# Reading an antibody interface on an SMI1/KNR4 family protein

An arginine stands at one end of a helical patch on this SMI1/KNR4 family protein from Xanthomonadaceae, placing a positive charge beside a run of hydrophobic side chains. A series of antibody Fv variants was ranked against that patch. All complexes were modelled, so structures and binding outcomes alike are predictions rather than measurements.

Target sequence: MNTWQPITVEELNALIAEQLVDCSADQQEFFERFKVAPYLVPIARLGNTETVFIVAEAGDLVLYYEDVEEGFNISGLSPDGAIATPHCEQWELRHALIHLAVA

Starting Fv: VH: QVQLVQSGAEVKKPGSSVKVSCKASGYNFFPYFIEWVRQAPGQGLEWMGIIFPDIDLIDYNQRFKGRVTITADESTSTAYMELSSLRSEDTAVYYCARVDFFTIPGGDLWGQGTLVTVSS VL: DIVMTQTPLSLSVTPGQPASISCRSSQSVVTSKGYIRLHWYLQKPGQSPQLLIYEVSNRASGVPDRFSGSGSGTDFTLKISRVEAEDVGVYYCMQNDKSRATFGQGTKLEIK

This is the structural model for those sequences.
Amino acid sequence: MNTWQPITVEELNALIAEQLVDCSADQQEFFERFKVAPYLVPIARLGNTETVFIVAEAGDLVLYYEDVEEGFNISGLSPDGAIATPHCEQWELRHALIHLAVA
Amino acid sequence: QVQLVQSGAEVKKPGSSVKVSCKASGYNFFPYFIEWVRQAPGQGLEWMGIIFPDIDLIDYNQRFKGRVTITADESTSTAYMELSSLRSEDTAVYYCARVDFFTIPGGDLWGQGTLVTVSS
Amino acid sequence: DIVMTQTPLSLSVTPGQPASISCRSSQSVVTSKGYIRLHWYLQKPGQSPQLLIYEVSNRASGVPDRFSGSGSGTDFTLKISRVEAEDVGVYYCMQNDKSRATFGQGTKLEIK
Repeated sequence: MNTWQPITVEELNALIAEQLVDCSADQQEFFERFKVAPYLVPIARLGNTETVFIVAEAGDLVLYYEDVEEGFNISGLSPDGAIATPHCEQWELRHALIHLAVA
Repeated sequence: QVQLVQSGAEVKKPGSSVKVSCKASGYNFFPYFIEWVRQAPGQGLEWMGIIFPDIDLIDYNQRFKGRVTITADESTSTAYMELSSLRSEDTAVYYCARVDFFTIPGGDLWGQGTLVTVSS
Repeated sequence: DIVMTQTPLSLSVTPGQPASISCRSSQSVVTSKGYIRLHWYLQKPGQSPQLLIYEVSNRASGVPDRFSGSGSGTDFTLKISRVEAEDVGVYYCMQNDKSRATFGQGTKLEIK
């Protein structure tokens, strides 16, 4: 019986590379401008503190991968560096980039 | 040639609906927003709404209160704006424009405009 | 909604002289990413609007360098260093922060 496990940075980088293929050249350039080496920050999940990877930083917004919901999401960071507004979107990268561009 | 070509002028009666088309050619429709702007005779520009066709991300000027419906068909590279419950005040030229929030976030390509006349 | 206020609403300029148009927003038009979503359009008589300046100060393709934009906060300015006959028309500022746009009232420029 397999149990769910958190995404590894290697799996996340492979997923990003795969999903960039579906992005336009302008979307890829946008991501390249704001991307960061993935790093973990706290997120509140059902009364617990867990972690998610930040993959881009654009001003006061971050793009993170919600590995339980299997989608990219956008949030600000709280003063202590945690995800301020946890969401459960299942956005693919190109869709999340559109939301980040207009925000 | 890169262009947005709109459907022709229409004359409508009050209470009816109009649907204006905006066909993109000469560029990849997929990565652009399409926005709609109207201009009543002798008046300024009024934003009506915007769509990103790929994910059906749509927003409207609330002044129209559900009378406007914006849609797109990626297979024909065409956006549509439908305005219902027409009034004489809706007499205007209706424009579509493309927007790329990733690079040039202003409308860098405009359709030729569609005159809609609402008269009894 | 963000209200955009232009001044003057009309101006008459001798050819070769400068012109200046102000635009004020009722609130910030700066995105979370630090971009300023303030743009300028020209609508020549009988034509569709055309983009002149995007994001305060960037000239759109084909726009002569006599057009320049500046501003910060909520106050923005379009300048034409030397007005030519082809510059006649109505100038609009526009903001589209969060993809929701509003236009200023327009400034009609005439040659006297």

Numbering runs sequentially along each chain, and antibody residues are marked heavy or light. Each candidate was made from, and compared with, the best design so far, called the working design.

## 1. Heavy F30N

When heavy F30N was introduced, predicted binding was essentially unchanged. The CDR-H1 phenylalanine had only grazed target R94, and asparagine made no lasting contact, suggesting there was little to lose. The start remained the working design.

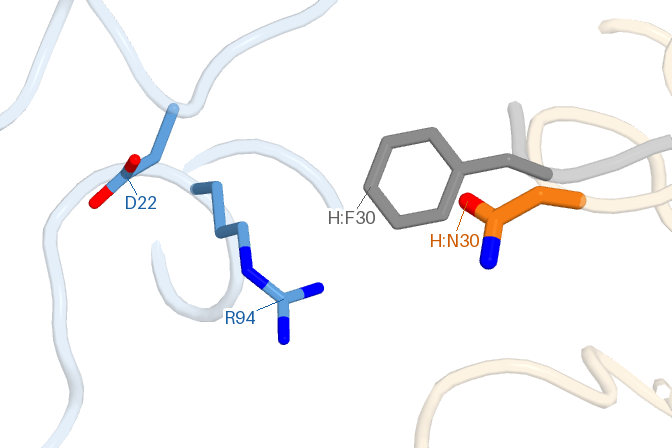
Heavy F30N near target D22 and R94, with the old side chain gray, the new one orange and target residues blue. The close-ups each come from a single predicted structure, whose polar contacts are dashed; the text follows the consensus of the predictions, so the two can differ.

## 2. Heavy D54V

Heavy D54V weakened the modelled association and was dropped. The CDR-H2 aspartate had formed a salt bridge with target R94, whereas valine leaned against target H95. That packing apparently could not repay the lost charge pair.

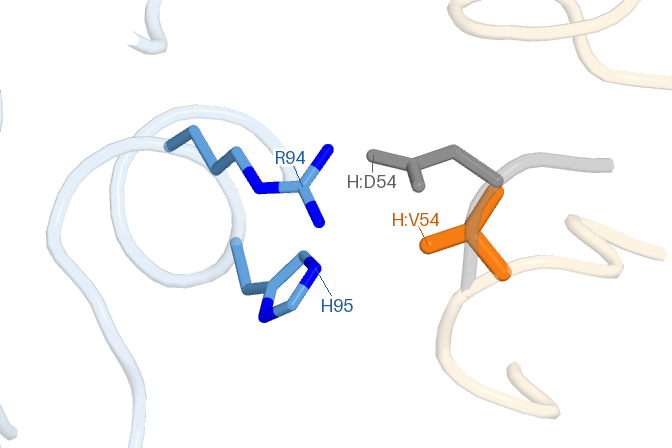
Heavy D54V with target R94 and H95.

## 3. Heavy F30V

The heavy F30V candidate's predicted affinity seemed about the same as the working design's, and it was not kept. Like asparagine, valine gave up the faint touch on target R94, so neither size nor polarity appeared to matter much here.

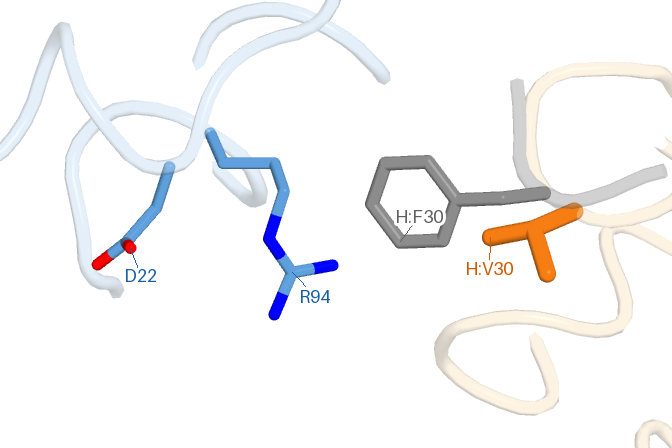
Heavy F30V near target D22 and R94.

## 4. Heavy F101T/light Y35R

In silico, heavy F101T/light Y35R looked like a major downgrade and was set aside. Heavy F101 in CDR-H3 had covered target A101 and V102, while light Y35 in CDR-L1 lay against target R33 and F34, hydrogen-bonding to the former. The candidate could not be placed reliably, so its new contacts were unknown.

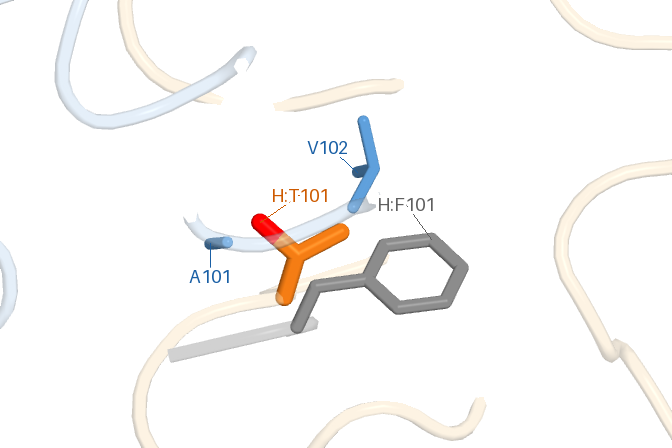
Heavy F101T with target A101 and V102.

## 5. Heavy D54N/light S99F

With heavy D54N/light S99F, predicted binding went down sharply, and neither mutation was kept. Asparagine removed the charge that paired with target R94, and phenylalanine may have crowded target V102, where the small CDR-L3 serine had fitted. No dependable binding geometry emerged to support either explanation.

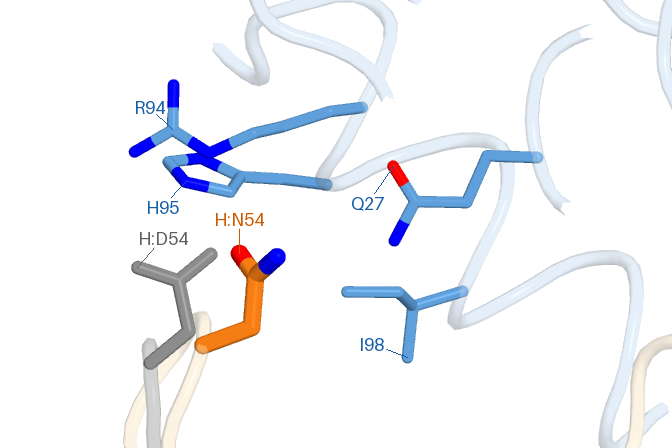
Heavy D54N, laid onto the earlier design's pose, with target Q27, R94, H95 and I98.

## 6. Light Y35R

When light Y35R was introduced alone, computed binding weakened, and the working design stood. The new pose was uncertain, but arginine would replace an aromatic partner of target R33 and F34 with a charge likely to repel R33. The loss was smaller than in candidate 4, suggesting that heavy F101T had added harm there.

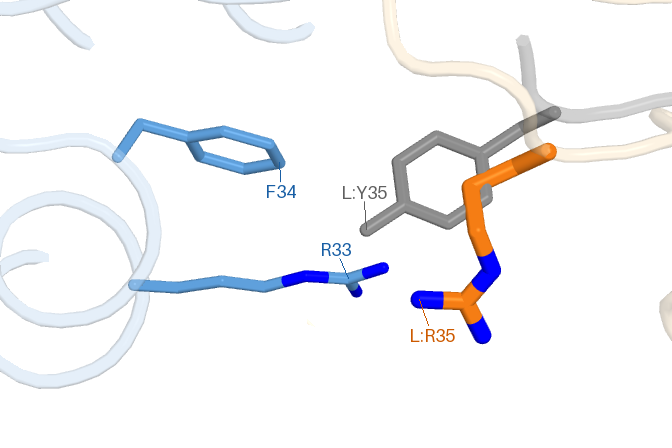
Light Y35R with target R33 and F34.

## 7. Light S32Y

Relative to the working design, light S32Y weakened the predicted association and was discarded. Both serine and tyrosine touched target L61, but neighbouring light K33 lost its contact with target A101 and its hydrogen bond to the target A103 backbone. The bulkier ring may have nudged CDR-L1 out of place.

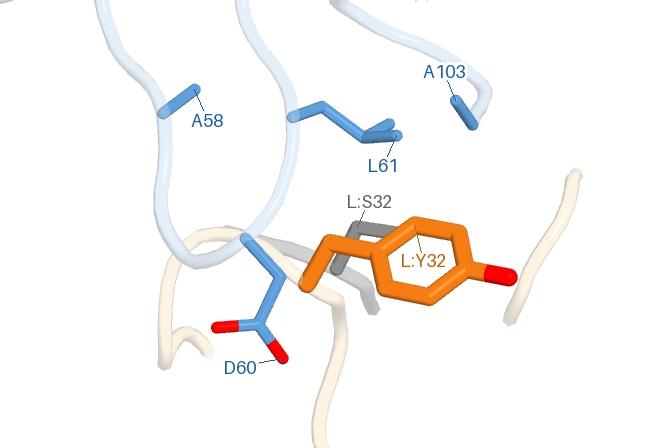
Light S32Y with target A58, D60, L61 and A103.

## 8. Heavy F101M/F102N

The heavy F101M/F102N candidate's computed affinity appeared far lower, and it went no further. Heavy F101 had touched target A101 and V102, while heavy F102 nestled among target D26, Q27, F30, L97, I98 and A101. No trustworthy pose emerged. Putting polar asparagine in that largely hydrophobic niche was a plausible cause, though neither mutation was tested alone.

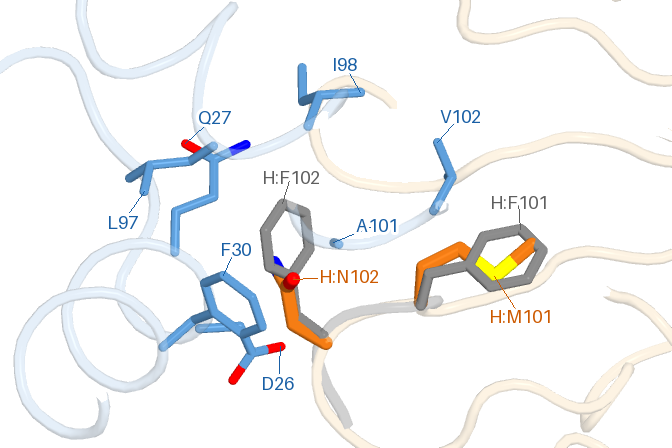
Heavy F101M/F102N, laid onto the earlier design's pose, with target D26, Q27, F30, L97, I98, A101 and V102.

## 9. Light S99T

Checked computationally, light S99T looked like a wash, so serine stayed. Threonine met target V102 as serine had, suggesting room for an extra methyl group but no reward for it.

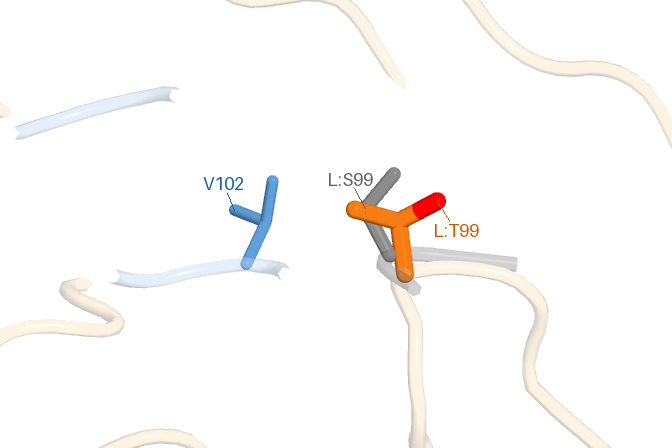
Light S99T beside target V102.

## 10. Light T31F

With light T31F, predicted binding went up, and this became the working design. The CDR-L1 threonine had only brushed target A103, whereas phenylalanine reached target F30, F34, A58, L100 and A101. Covering this hydrophobic cluster with a ring probably drove the gain. Nearby, light S32 gained a hydrogen bond to the target G59 backbone, while light K33 lost one to the target L100 backbone.

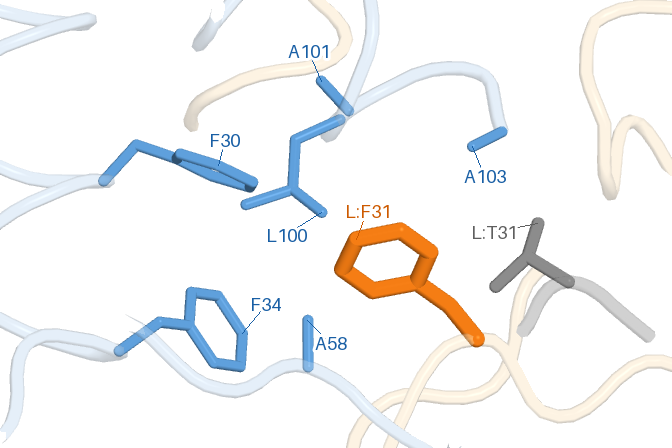
Light T31F with target F30, F34, A58, L100, A101 and A103.

## 11. Heavy F30N/L57K

When heavy F30N/L57K was introduced, modelled binding improved, and both mutations were carried forward. Heavy L57 in CDR-H2 had skimmed target I98, H99 and V102, but neither new side chain held a steady contact, leaving the gain unexplained. The earlier neutrality of heavy F30N hinted at the lysine, although that test used a different background.

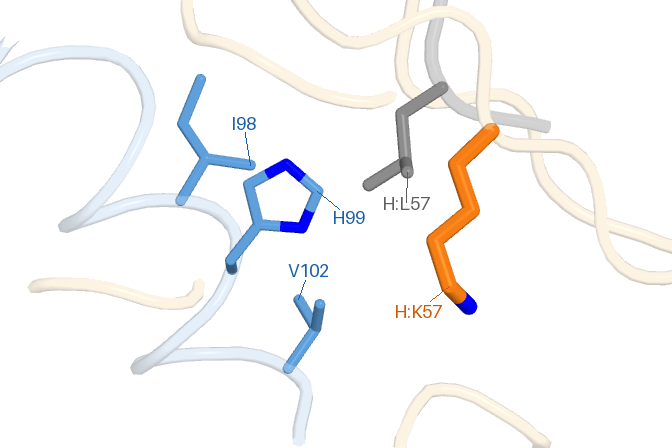
Heavy L57K with target I98, H99 and V102.

## 12. Heavy P31D

Heavy P31D strengthened the predicted association and joined the working design. Aspartate kept the CDR-H1 proline's contact with target S24 and added a salt bridge to target R94, while the heavy N30 backbone gained a hydrogen bond to the same arginine. Giving R94 a second acidic partner alongside heavy D54 likely explained the improvement.

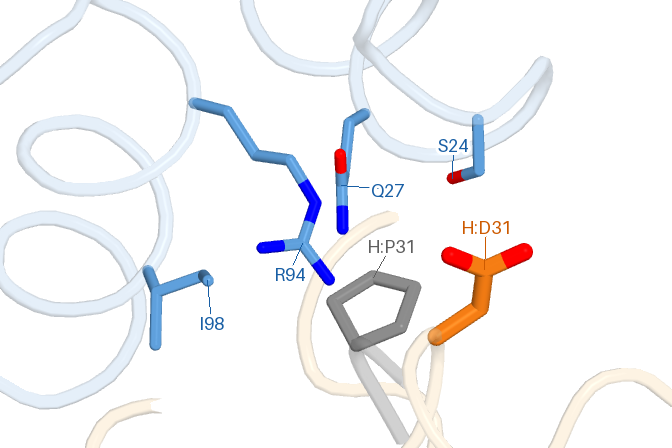
Heavy P31D with target S24, Q27, R94 and I98.

## 13. Light D97L

The light D97L candidate's expected affinity seemed level with the working design's, and it was not adopted. The CDR-L3 aspartate had no persistent target contact, and leucine scarcely reached target A103, probably burying too little surface to matter.

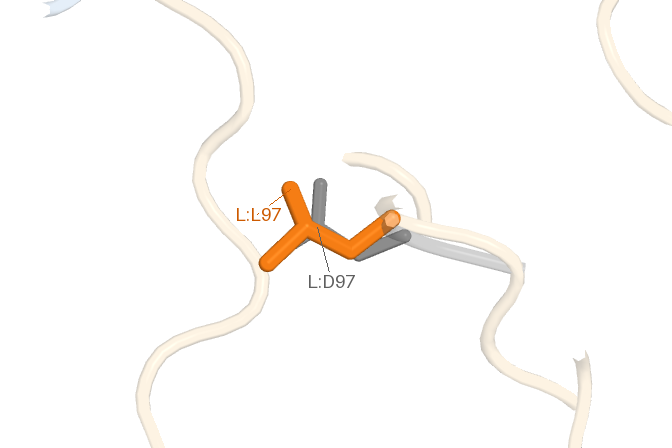
Light D97L, with no target residue close enough to be drawn.

## 14. Heavy F52V/I55L

In silico, heavy F52V/I55L looked like a downgrade and was left behind. In CDR-H2, valine still touched target I98, while leucine kept target H95 and I98 and added H99. Elsewhere, heavy T103 lost a hydrogen bond to target D26. Valine may have covered I98 less fully than the ring had, but the two mutations' effects could not be separated.

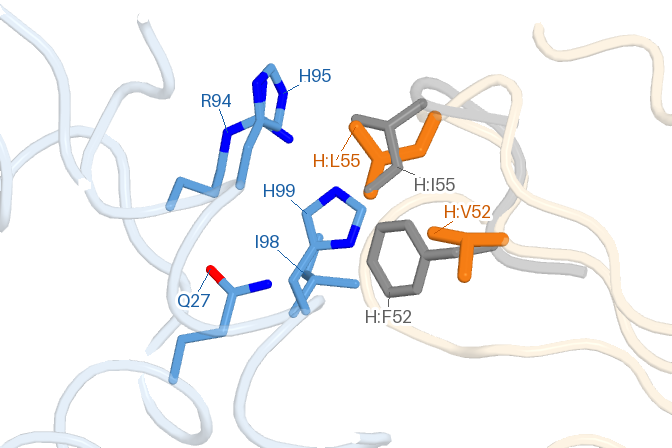
Heavy F52V/I55L with target Q27, R94, H95, I98 and H99.

## 15. Heavy N30H

With heavy N30H, predicted binding stayed put, and asparagine was retained. Both residues hydrogen-bonded to target R94 through their backbone, consistent with this position's indifference to the side chains tried.

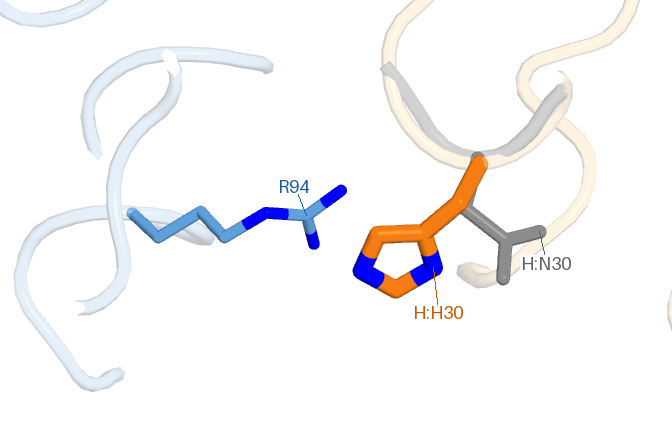
Heavy N30H beside target R94.

## 16. Heavy D31R/light F31R

When heavy D31R/light F31R was introduced, computed binding weakened greatly, and the pair was rejected. Heavy R31 still touched target S24 but lost the salt bridge, bringing a like charge near target R94. Light R31 left the hydrophobic cluster and hydrogen-bonded to the target A103 backbone. Both changes plausibly hurt, in unknown proportions.

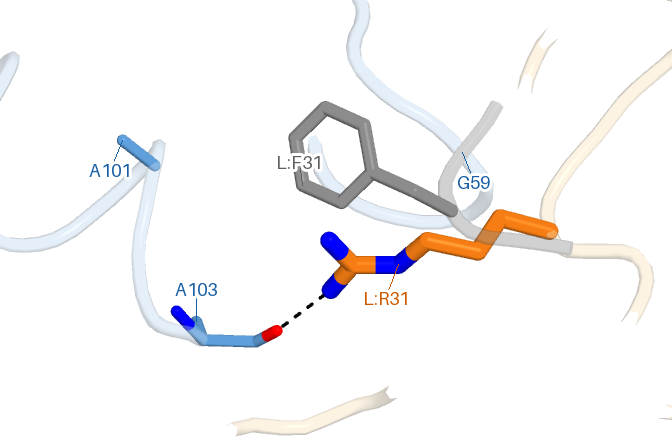
Light F31R, with the old binder laid onto the new pose, near target G59, A101 and A103.

## What this target wants from a binder

The best design was candidate 12, carrying heavy F30N/P31D/L57K and light T31F. It ranked far above the start in predicted binding, with a confidently modelled interface.

Final Fv: VH: QVQLVQSGAEVKKPGSSVKVSCKASGYNFNDYFIEWVRQAPGQGLEWMGIIFPDIDKIDYNQRFKGRVTITADESTSTAYMELSSLRSEDTAVYYCARVDFFTIPGGDLWGQGTLVTVSS VL: DIVMTQTPLSLSVTPGQPASISCRSSQSVVFSKGYIRLHWYLQKPGQSPQLLIYEVSNRASGVPDRFSGSGSGTDFTLKISRVEAEDVGVYYCMQNDKSRATFGQGTKLEIK

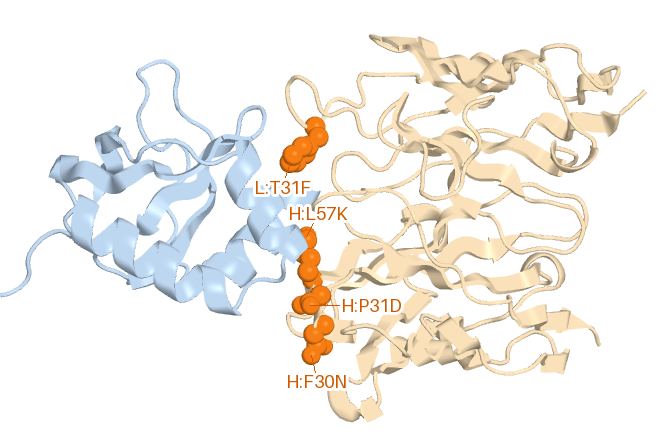
The final complex, with the target pale blue, the binder pale orange and side chains that differ from the start as orange spheres.

The predictions favor acidic side chains at heavy 31 and 54, both paired with target R94, and phenylalanine at light 31 against the cluster around target F30, F34 and L100. They also favor tyrosine at light 35 beside target R33 and F34. On the less direct evidence of paired mutations, they support keeping phenylalanines at heavy 52, 101 and 102, which together covered target I98, A101 and V102.

Small residues appear to suit light 32 and 99, while heavy 30 and light 97 tolerated the changes tried. Lysine at heavy 57 may help, for unclear reasons. The models argue against removing the acids around target R94, placing arginine next to target R33 or R94, and trading the interface's aromatic rings for small or polar side chains.